Mutating a minibinder against Clostridium phage baseplate assembly protein V

The target is phage baseplate assembly protein V from Clostridium, or possibly one domain of it.

Target sequence: MIELGIISTIEANMVRVILPEHDDIVSSKLELAKHININNLEIGDNVLISFFNSGFKNGVIIAELR

Starting binder sequence: NSEEREKRKFMLQIAEIVQEFLNLLAENGLEVAALEIEVDESKGPKARIVFVVAPDSDEELAKELEELLKEVAKEEGLNAEIEVVIAES

Here is the predicted structure of the unmutated complex.
């Protein structure tokens, strides 16, 4: 399930996102796909997340919308 | 503000089409290793979406699917350039 998110926090090698299509809830900590460079991410950036299930708990940042 | 809403709507269209295209590529046996997206707003929202598939992928199939994805994006009215490229090993 692919969702649009907005980077809310950046911590070590993981991020949390705000999900604007889901009442601005904040995700759990999400890992980055290997091609995503955390040094290019800033709070407020738009990203795509691939969630493994419908619960928004387990997912990976798969793309930046630069 | 209307510009921000239009940009958000465009990005949601990208998310939706990416889901469709990832499903289509997977159904045809292409493993996506990376997804690169650039958004240019200088002349209205336009995207460049590159699906990078595994190094051992069939080149002819990747080319055929790229053409199909371009047609689907056009039919759905998304202003996007679509590429399917094979990753370097």
């Amino acid at each position: 399930m692919i969702e649009l998110g907005i980077i809310s926090t950046i911590e070590a090698n993981m991020v949390r996102v705000i999900l604007p299509e889901h009442d601005d809830i904040v995700s759990s900590k999400l890992e980055l796909a290997k091609h995503i460079n955390i040094n290019n991410l800033e709070i407020g950036d738009n990203v795509l997340i691939s969630f493994f299930n419908s619960g928004f708990k387990n997912g990976v940042i798969i793309a930046e919308l630069r | 503000n209307s510009e921000e809403r239009e940009k958000r709507k465009f990005m949601l269209q990208i998310a939706e089409i990416v889901q469709e295209f990832l499903n289509l590529l997977a159904e045809n046996g292409l493993e996506v290793a990376a997804l690169e997206i650039e958004v240019d707003e200088s002349k209205g929202p336009k995207a460049r979406i590159v699906f990078v598939v595994a190094p051992d992928s069939d080149e002819e199939l990747a080319k055929e699917l790229e053409e199909l994805l371009k047609e689907v994006a056009k039919e759905e009215g998304l202003n996007a350039e679509i590429e399917v490229v094979i990753a370097e090993s």

All structures and binding outcomes described here are computed predictions, and none has been measured in an experiment.

Step 1. What does the double mutation L22F+I37V do to the starting binder?

Result: It ranks worse, so the starting design remains the parent, the best design so far. In the binder's first helix, Phe22 keeps leucine's contact with target Ile2 and also reaches Ile62. In its first strand, the shorter Val37 holds on to target Leu65 but loses Ala63. Either mutation could be responsible for the drop.

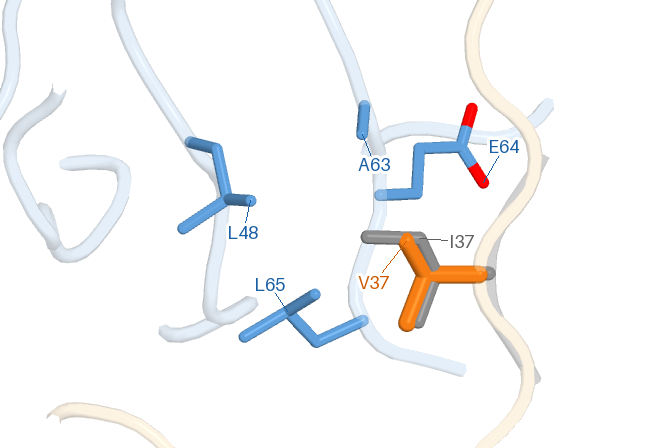
I37V with target Leu48, Ala63, Glu64 and Leu65, showing the old side chain in gray, the new one in orange and target residues in blue. Each close-up shows one of several predicted models, with close polar atoms joined by dashes; only those that persist from model to model count as bonds in the text.

Step 2. How does M11L, in the binder's first helix, fare?

Result: It ranks better and becomes the parent. Like the methionine before it, Leu11 rests against target Leu4, Asn46 and Leu65, while binder Val18 loses its contact with target Ile2. The contacts do not explain the gain, though a less flexible leucine may fill this largely hydrophobic site while giving up less freedom of motion.

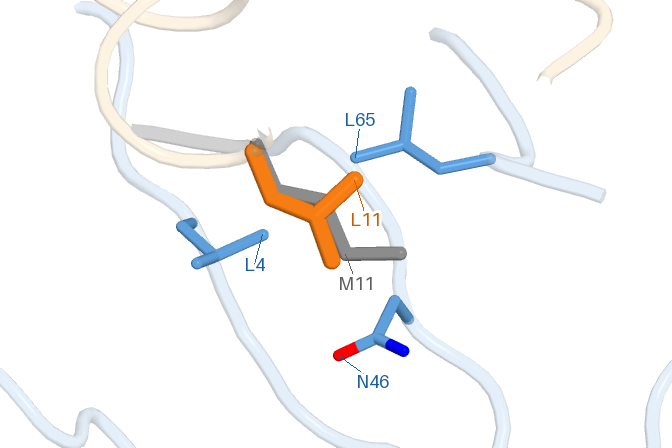
M11L with target Leu4, Asn46 and Leu65.

Step 3. What happens when the same helix receives R8L+A15K?

Result: The predicted effect is positive, and both mutations join M11L in the parent. Binder Arg8 lies against target Pro20, whereas Leu8 only grazes Pro20 and Leu4. Binder Ala15 hardly reaches target Ile2, Leu4 and Leu48, but Lys15 packs against all of them and Glu3, and forms a salt bridge with target Glu21. Lysine's hydrocarbon stem and positive tip seem suited to a hydrophobic patch with an acidic rim, although this step alone cannot divide the credit. Binder Glu16 also comes near target Glu21, a possible repulsion.

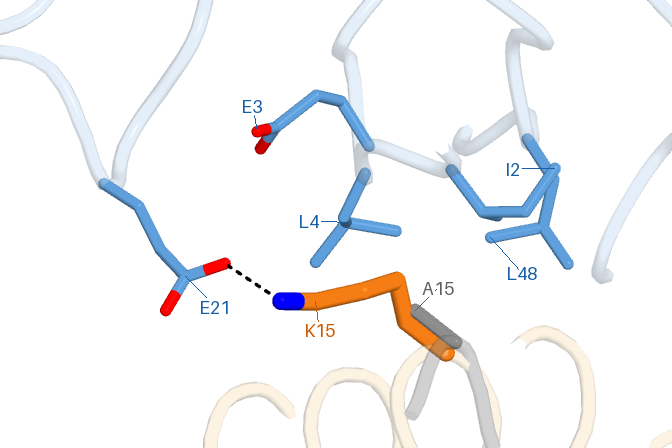
A15K with target Ile2, Glu3, Leu4, Glu21 and Leu48.

Step 4. Does it matter if L11I exchanges leucine for its isomer?

Result: The variant is a far poorer predicted binder. Ile11 still meets target Leu4 and Leu65 but loses Asn46, which both leucine and methionine reach. Isoleucine branches next to the backbone, a shape that probably fits this site and the helix less well.

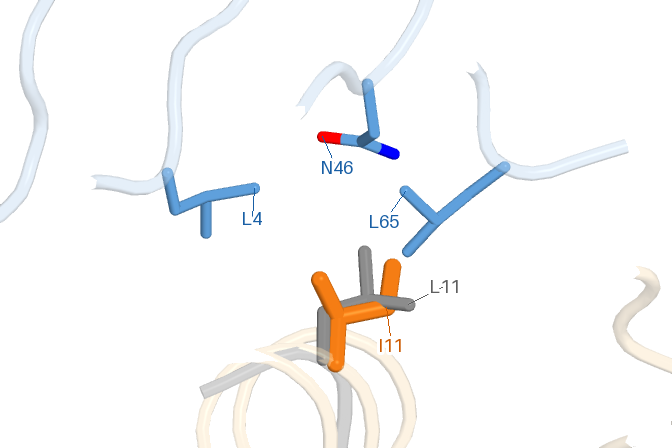
L11I beside target Leu4, Asn46 and Leu65.

Step 5. What if K15A restores the binder's original alanine?

Result: It ranks far worse. The salt bridge to target Glu21 disappears, and lysine's broad packing shrinks to a faint touch on target Ile2 and Leu48. Binder Glu16 is no longer close to target Glu21, but any relief is evidently outweighed. Since binder Leu8 is still present, this points to Lys15 as the source of the gain in step 3.

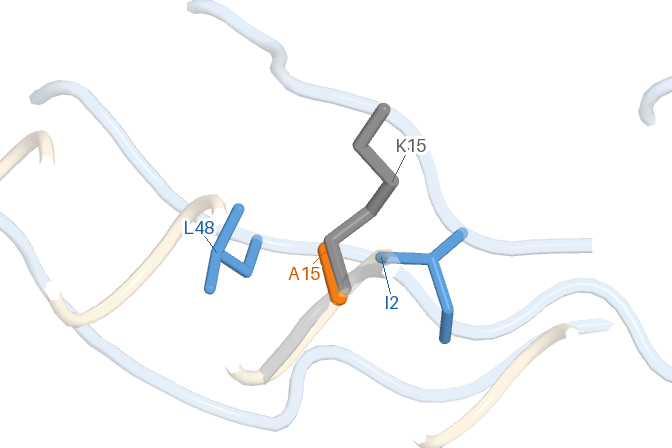
K15A with target Ile2 and Leu48, the parent binder overlaid on the variant's pose.

Step 6. How does K15A+A33I, which pairs that mutation with one in the first strand, compare with the parent?

Result: The predicted effect is strongly negative. Ala15 again has no salt bridge and only brushes target Ile2, Leu4 and Leu48. Binder position 33 scarcely meets target His35 as either alanine or isoleucine. Given step 5, the missing lysine is the likely cause.

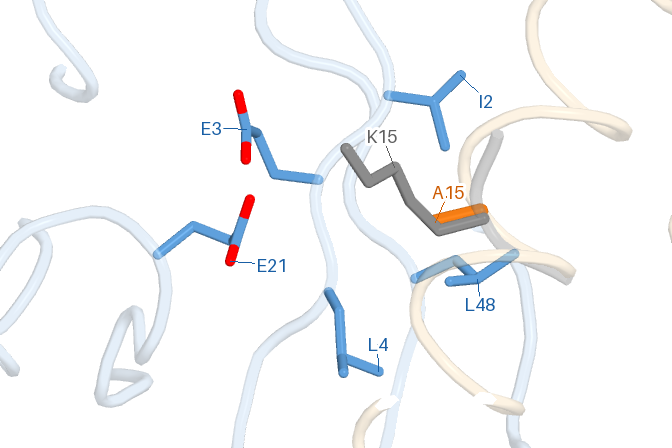
K15A with target Ile2, Glu3, Leu4, Glu21 and Leu48.

Step 7. What comes of L8A+L12Y, which shrinks one helix side chain and enlarges another?

Result: The pair ranks worse. Ala8 gives up leucine's light touch on target Leu4 and Pro20 and has no lasting contact of its own. Tyr12 sits against target Leu4 and Glu21 just as Leu12 does, so its ring finds no new partner. The cost cannot be assigned to either mutation alone.

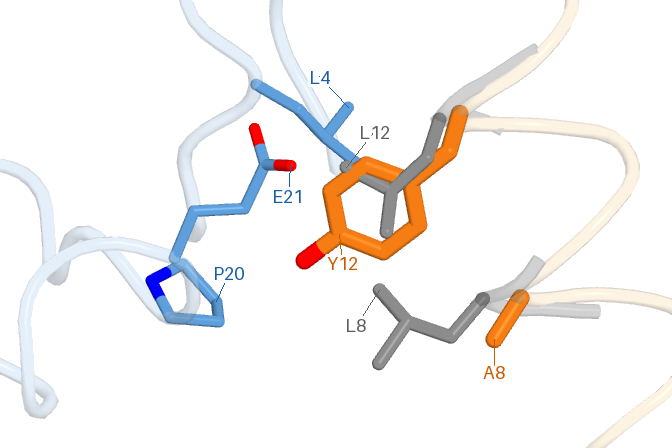
L8A+L12Y with target Leu4, Pro20 and Glu21.

Step 8. What does reversing a charge with K15E do?

Result: The design ranks far worse. Glu15 keeps the packing against target Ile2, Glu3, Leu4 and Leu48, and even adds a hydrogen bond to the Leu4 backbone. However, it loses the salt bridge to target Glu21 and places a negative charge near Glu3. Reach alone appears insufficient between these acidic residues.

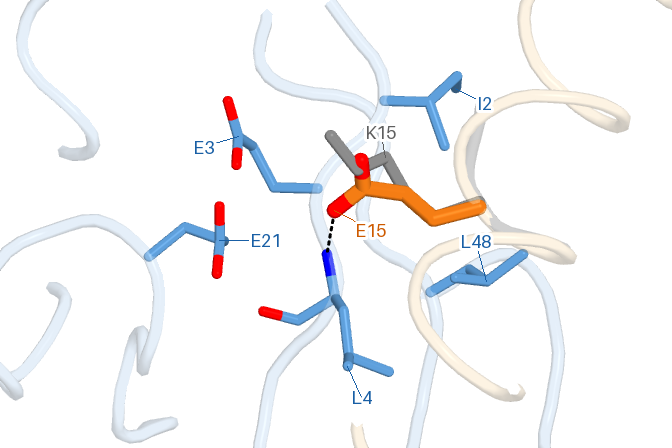
K15E among target Ile2, Glu3, Leu4, Glu21 and Leu48.

Step 9. How does the binder respond when Q19I makes a polar helix position hydrophobic?

Result: The predicted effect is negative. Gln19 both lies against target Ile2 and hydrogen bonds to its backbone, and Ile19 keeps only the packing. Binder Leu22 also loses contact with target Ile2. These losses seem to outweigh a new salt bridge from binder Lys15 to target Glu3 and the parting of binder Glu16 from target Glu21.

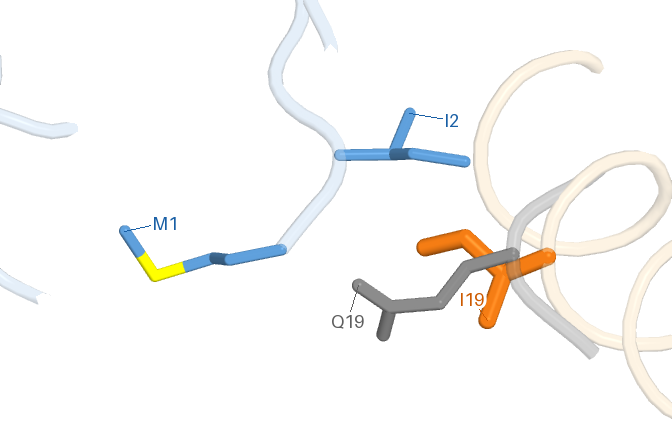
Q19I with target Met1 and Ile2.

Step 10. What about V18K, which puts another lysine on the helix?

Result: It ranks far worse. In the parent, Val18 nestles against target Leu48. The variant cannot be placed on the target with confidence, so its contacts are unknown. A plausible reason is that a long, charged side chain is costly to bury against a hydrophobic surface.

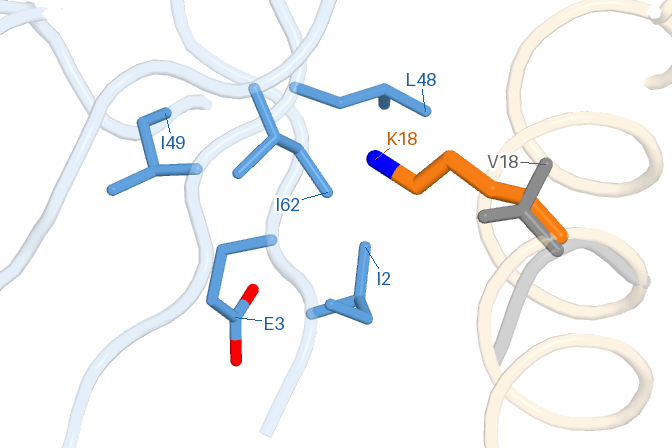
V18K overlaid on the parent's pose, with target Ile2, Glu3, Leu48, Ile49 and Ile62.

Step 11. And how does lysine fare one helical turn along, in L22K?

Result: This is a much poorer predicted binder than the parent. Leu22 packs against target Ile2, which Lys22 only skims. The lysine gains no salt bridge, so it appears to surrender a hydrophobic contact for nothing in return.

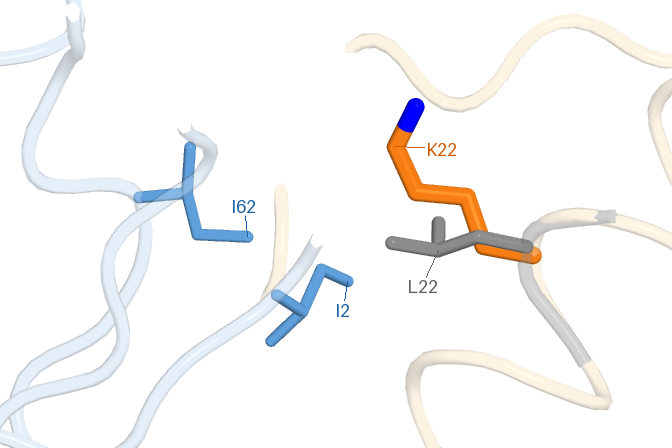
L22K with target Ile2 and Ile62.

Step 12. What does an aromatic ring do in Q19Y?

Result: The variant ranks worse. Tyr19 keeps the contact with target Ile2 and extends to Met1, but glutamine's hydrogen bond to the Ile2 backbone is gone. Isoleucine loses the same bond, suggesting that it is worth more here than added packing.

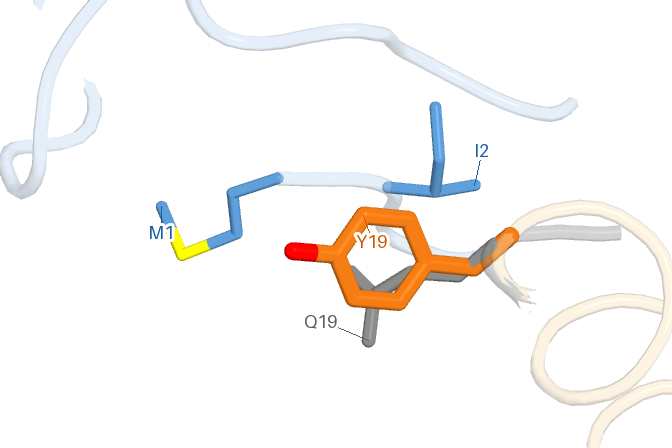
Q19Y beside target Met1 and Ile2.

Step 13. What follows from enlarging a helix residue with I14W?

Result: The predicted effect is strongly negative. Binder Ile14 makes only glancing contact with target Leu65, and with tryptophan no reliable arrangement of the complex emerges. The bulky ring may crowd the interface or disturb the binder's own fold, but there are no dependable contacts to settle which.

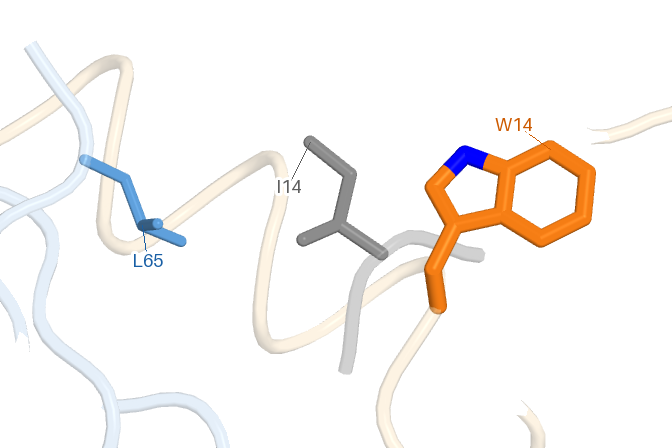
I14W overlaid on the parent's pose, with target Leu65.

Step 14. How does K15R, one positive residue for another, compare?

Result: It ranks worse, though the drop is smaller than with K15A or K15E alone. Arg15 forms salt bridges with both target Glu3 and Glu21 and still packs against Ile2, Glu3 and Leu48, but it loses Leu4. Positive charge seems to help, with lysine's slimmer tip perhaps letting its stem fit the hydrophobic patch more closely.

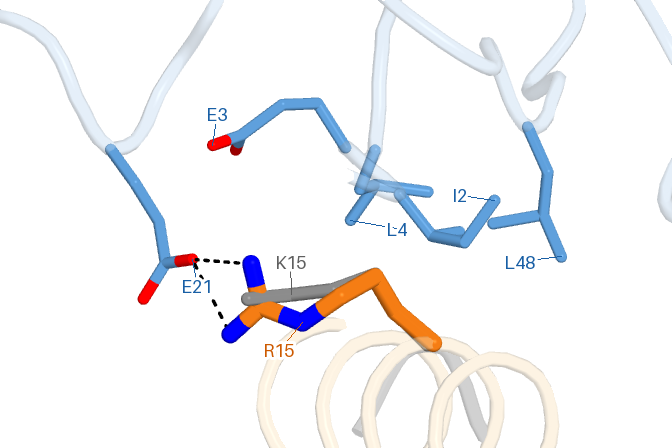
K15R with target Ile2, Glu3, Leu4, Glu21 and Leu48.

Step 15. What does A33I do by itself?

Result: The predicted effect is about neutral, and the parent is kept. Alanine and isoleucine both make only marginal contact with target His35, so this strand side chain probably contributes little. That supports attributing the loss in step 6 to K15A.

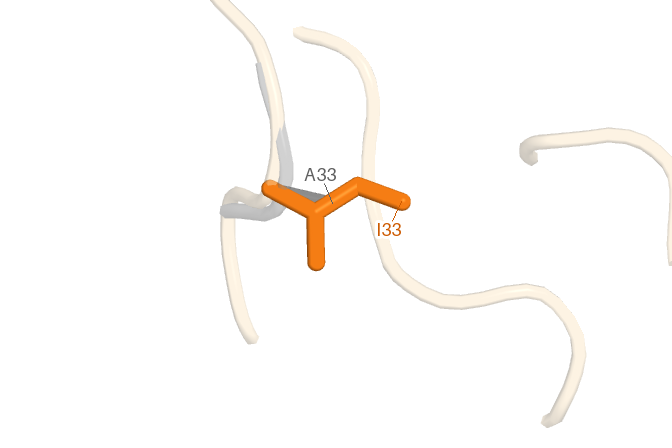
A33I, with no target residue near enough to be drawn.

Step 16. What happens when L22A shortens a helix side chain?

Result: The variant is a poorer predicted binder. Ala22 loses leucine's packing against target Ile2 and makes no stable contact elsewhere. The penalty is milder than for L22K, which suggests that losing the hydrophobic contact is one cost and introducing a charge there is another.

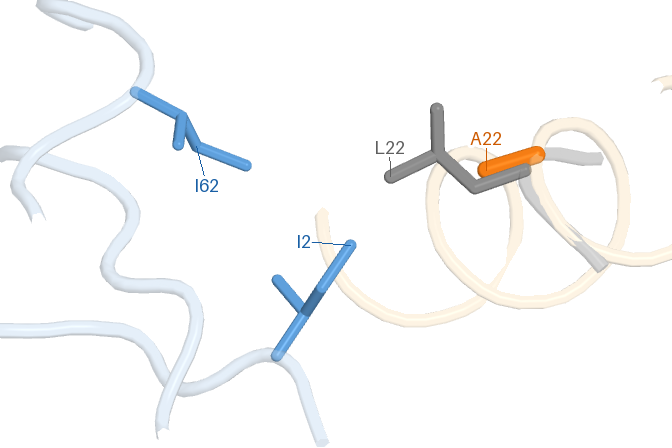
L22A with target Ile2 and Ile62.

Step 17. Where does K15A+A34Y, changing both helix and strand, land?

Result: It ranks worse, and the parent stands. Ala15 loses the salt bridge and most of lysine's packing, Tyr34 lies against target His35 as alanine does, and binder Leu35 loses contact with target Ile62. The drop is smaller than for K15A alone, so Tyr34 may compensate in part. The contacts do not show how, and A34Y is untested alongside Lys15.

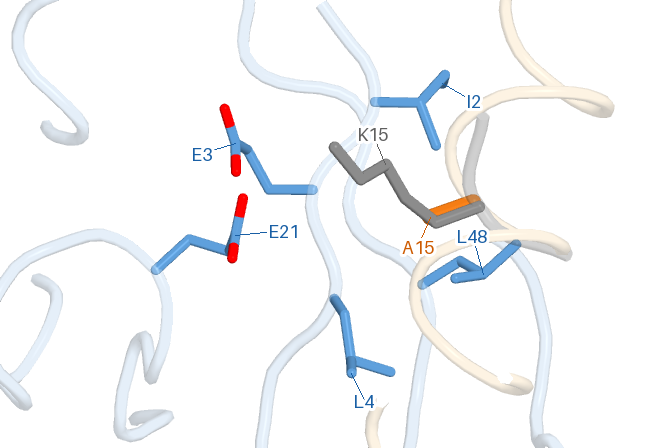
K15A among target Ile2, Glu3, Leu4, Glu21 and Leu48.

The best design overall is the parent from step 3, carrying R8L+M11L+A15K. It ranks far better than the starting binder, and its interface is predicted with confidence.

Final binder sequence: NSEEREKLKFLLQIKEIVQEFLNLLAENGLEVAALEIEVDESKGPKARIVFVVAPDSDEELAKELEELLKEVAKEEGLNAEIEVVIAES

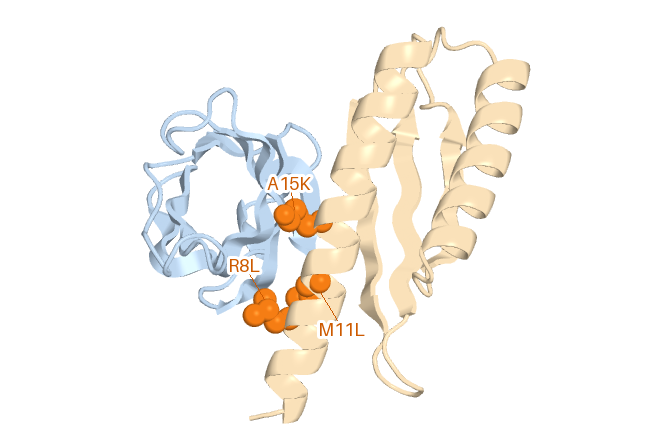
The whole final complex, with the target in pale blue, the binder in pale orange and the side chains that differ from the start as orange spheres.

What, then, does this target want from a binder? The predictions favor a helix that covers the hydrophobic strand residues Ile2, Leu4, Leu48 and Leu65 of the target and offers a positive charge to its loop residue Glu21. At binder position 15, lysine does both jobs and ranks above arginine, and far above alanine or glutamate. At position 11 shape appears decisive, with leucine preferred to methionine and strongly preferred to isoleucine. Position 19 favors glutamine, which can hydrogen bond to the backbone of target Ile2. Positions 18 and 22 favor their aliphatic valine and leucine, against target Leu48 and Ile2 respectively, while binder Leu12 covers target Leu4 and Glu21.

The binder's first strand completes the modelled interface. Its Ala34 rests on target His35, and its Leu35 makes a backbone hydrogen bond to that histidine while packing against target Ile62 and Ala63. Binder Ile37 meets target Ala63 and Leu65, and binder Val39 touches target Leu65 and shares a backbone hydrogen bond with target Arg66. None of these positions is mutated alone, so their preferences are less certain.

The predictions argue against removing or reversing the charge at binder position 15, putting isoleucine at 11 or tryptophan at 14, placing lysine at 18 or 22, shrinking Leu22 to alanine, and trading the Gln19 hydrogen bond for hydrophobic bulk. They favor well-fitting aliphatic side chains over the target's hydrophobic face, with a positive charge where it can reach an acidic partner.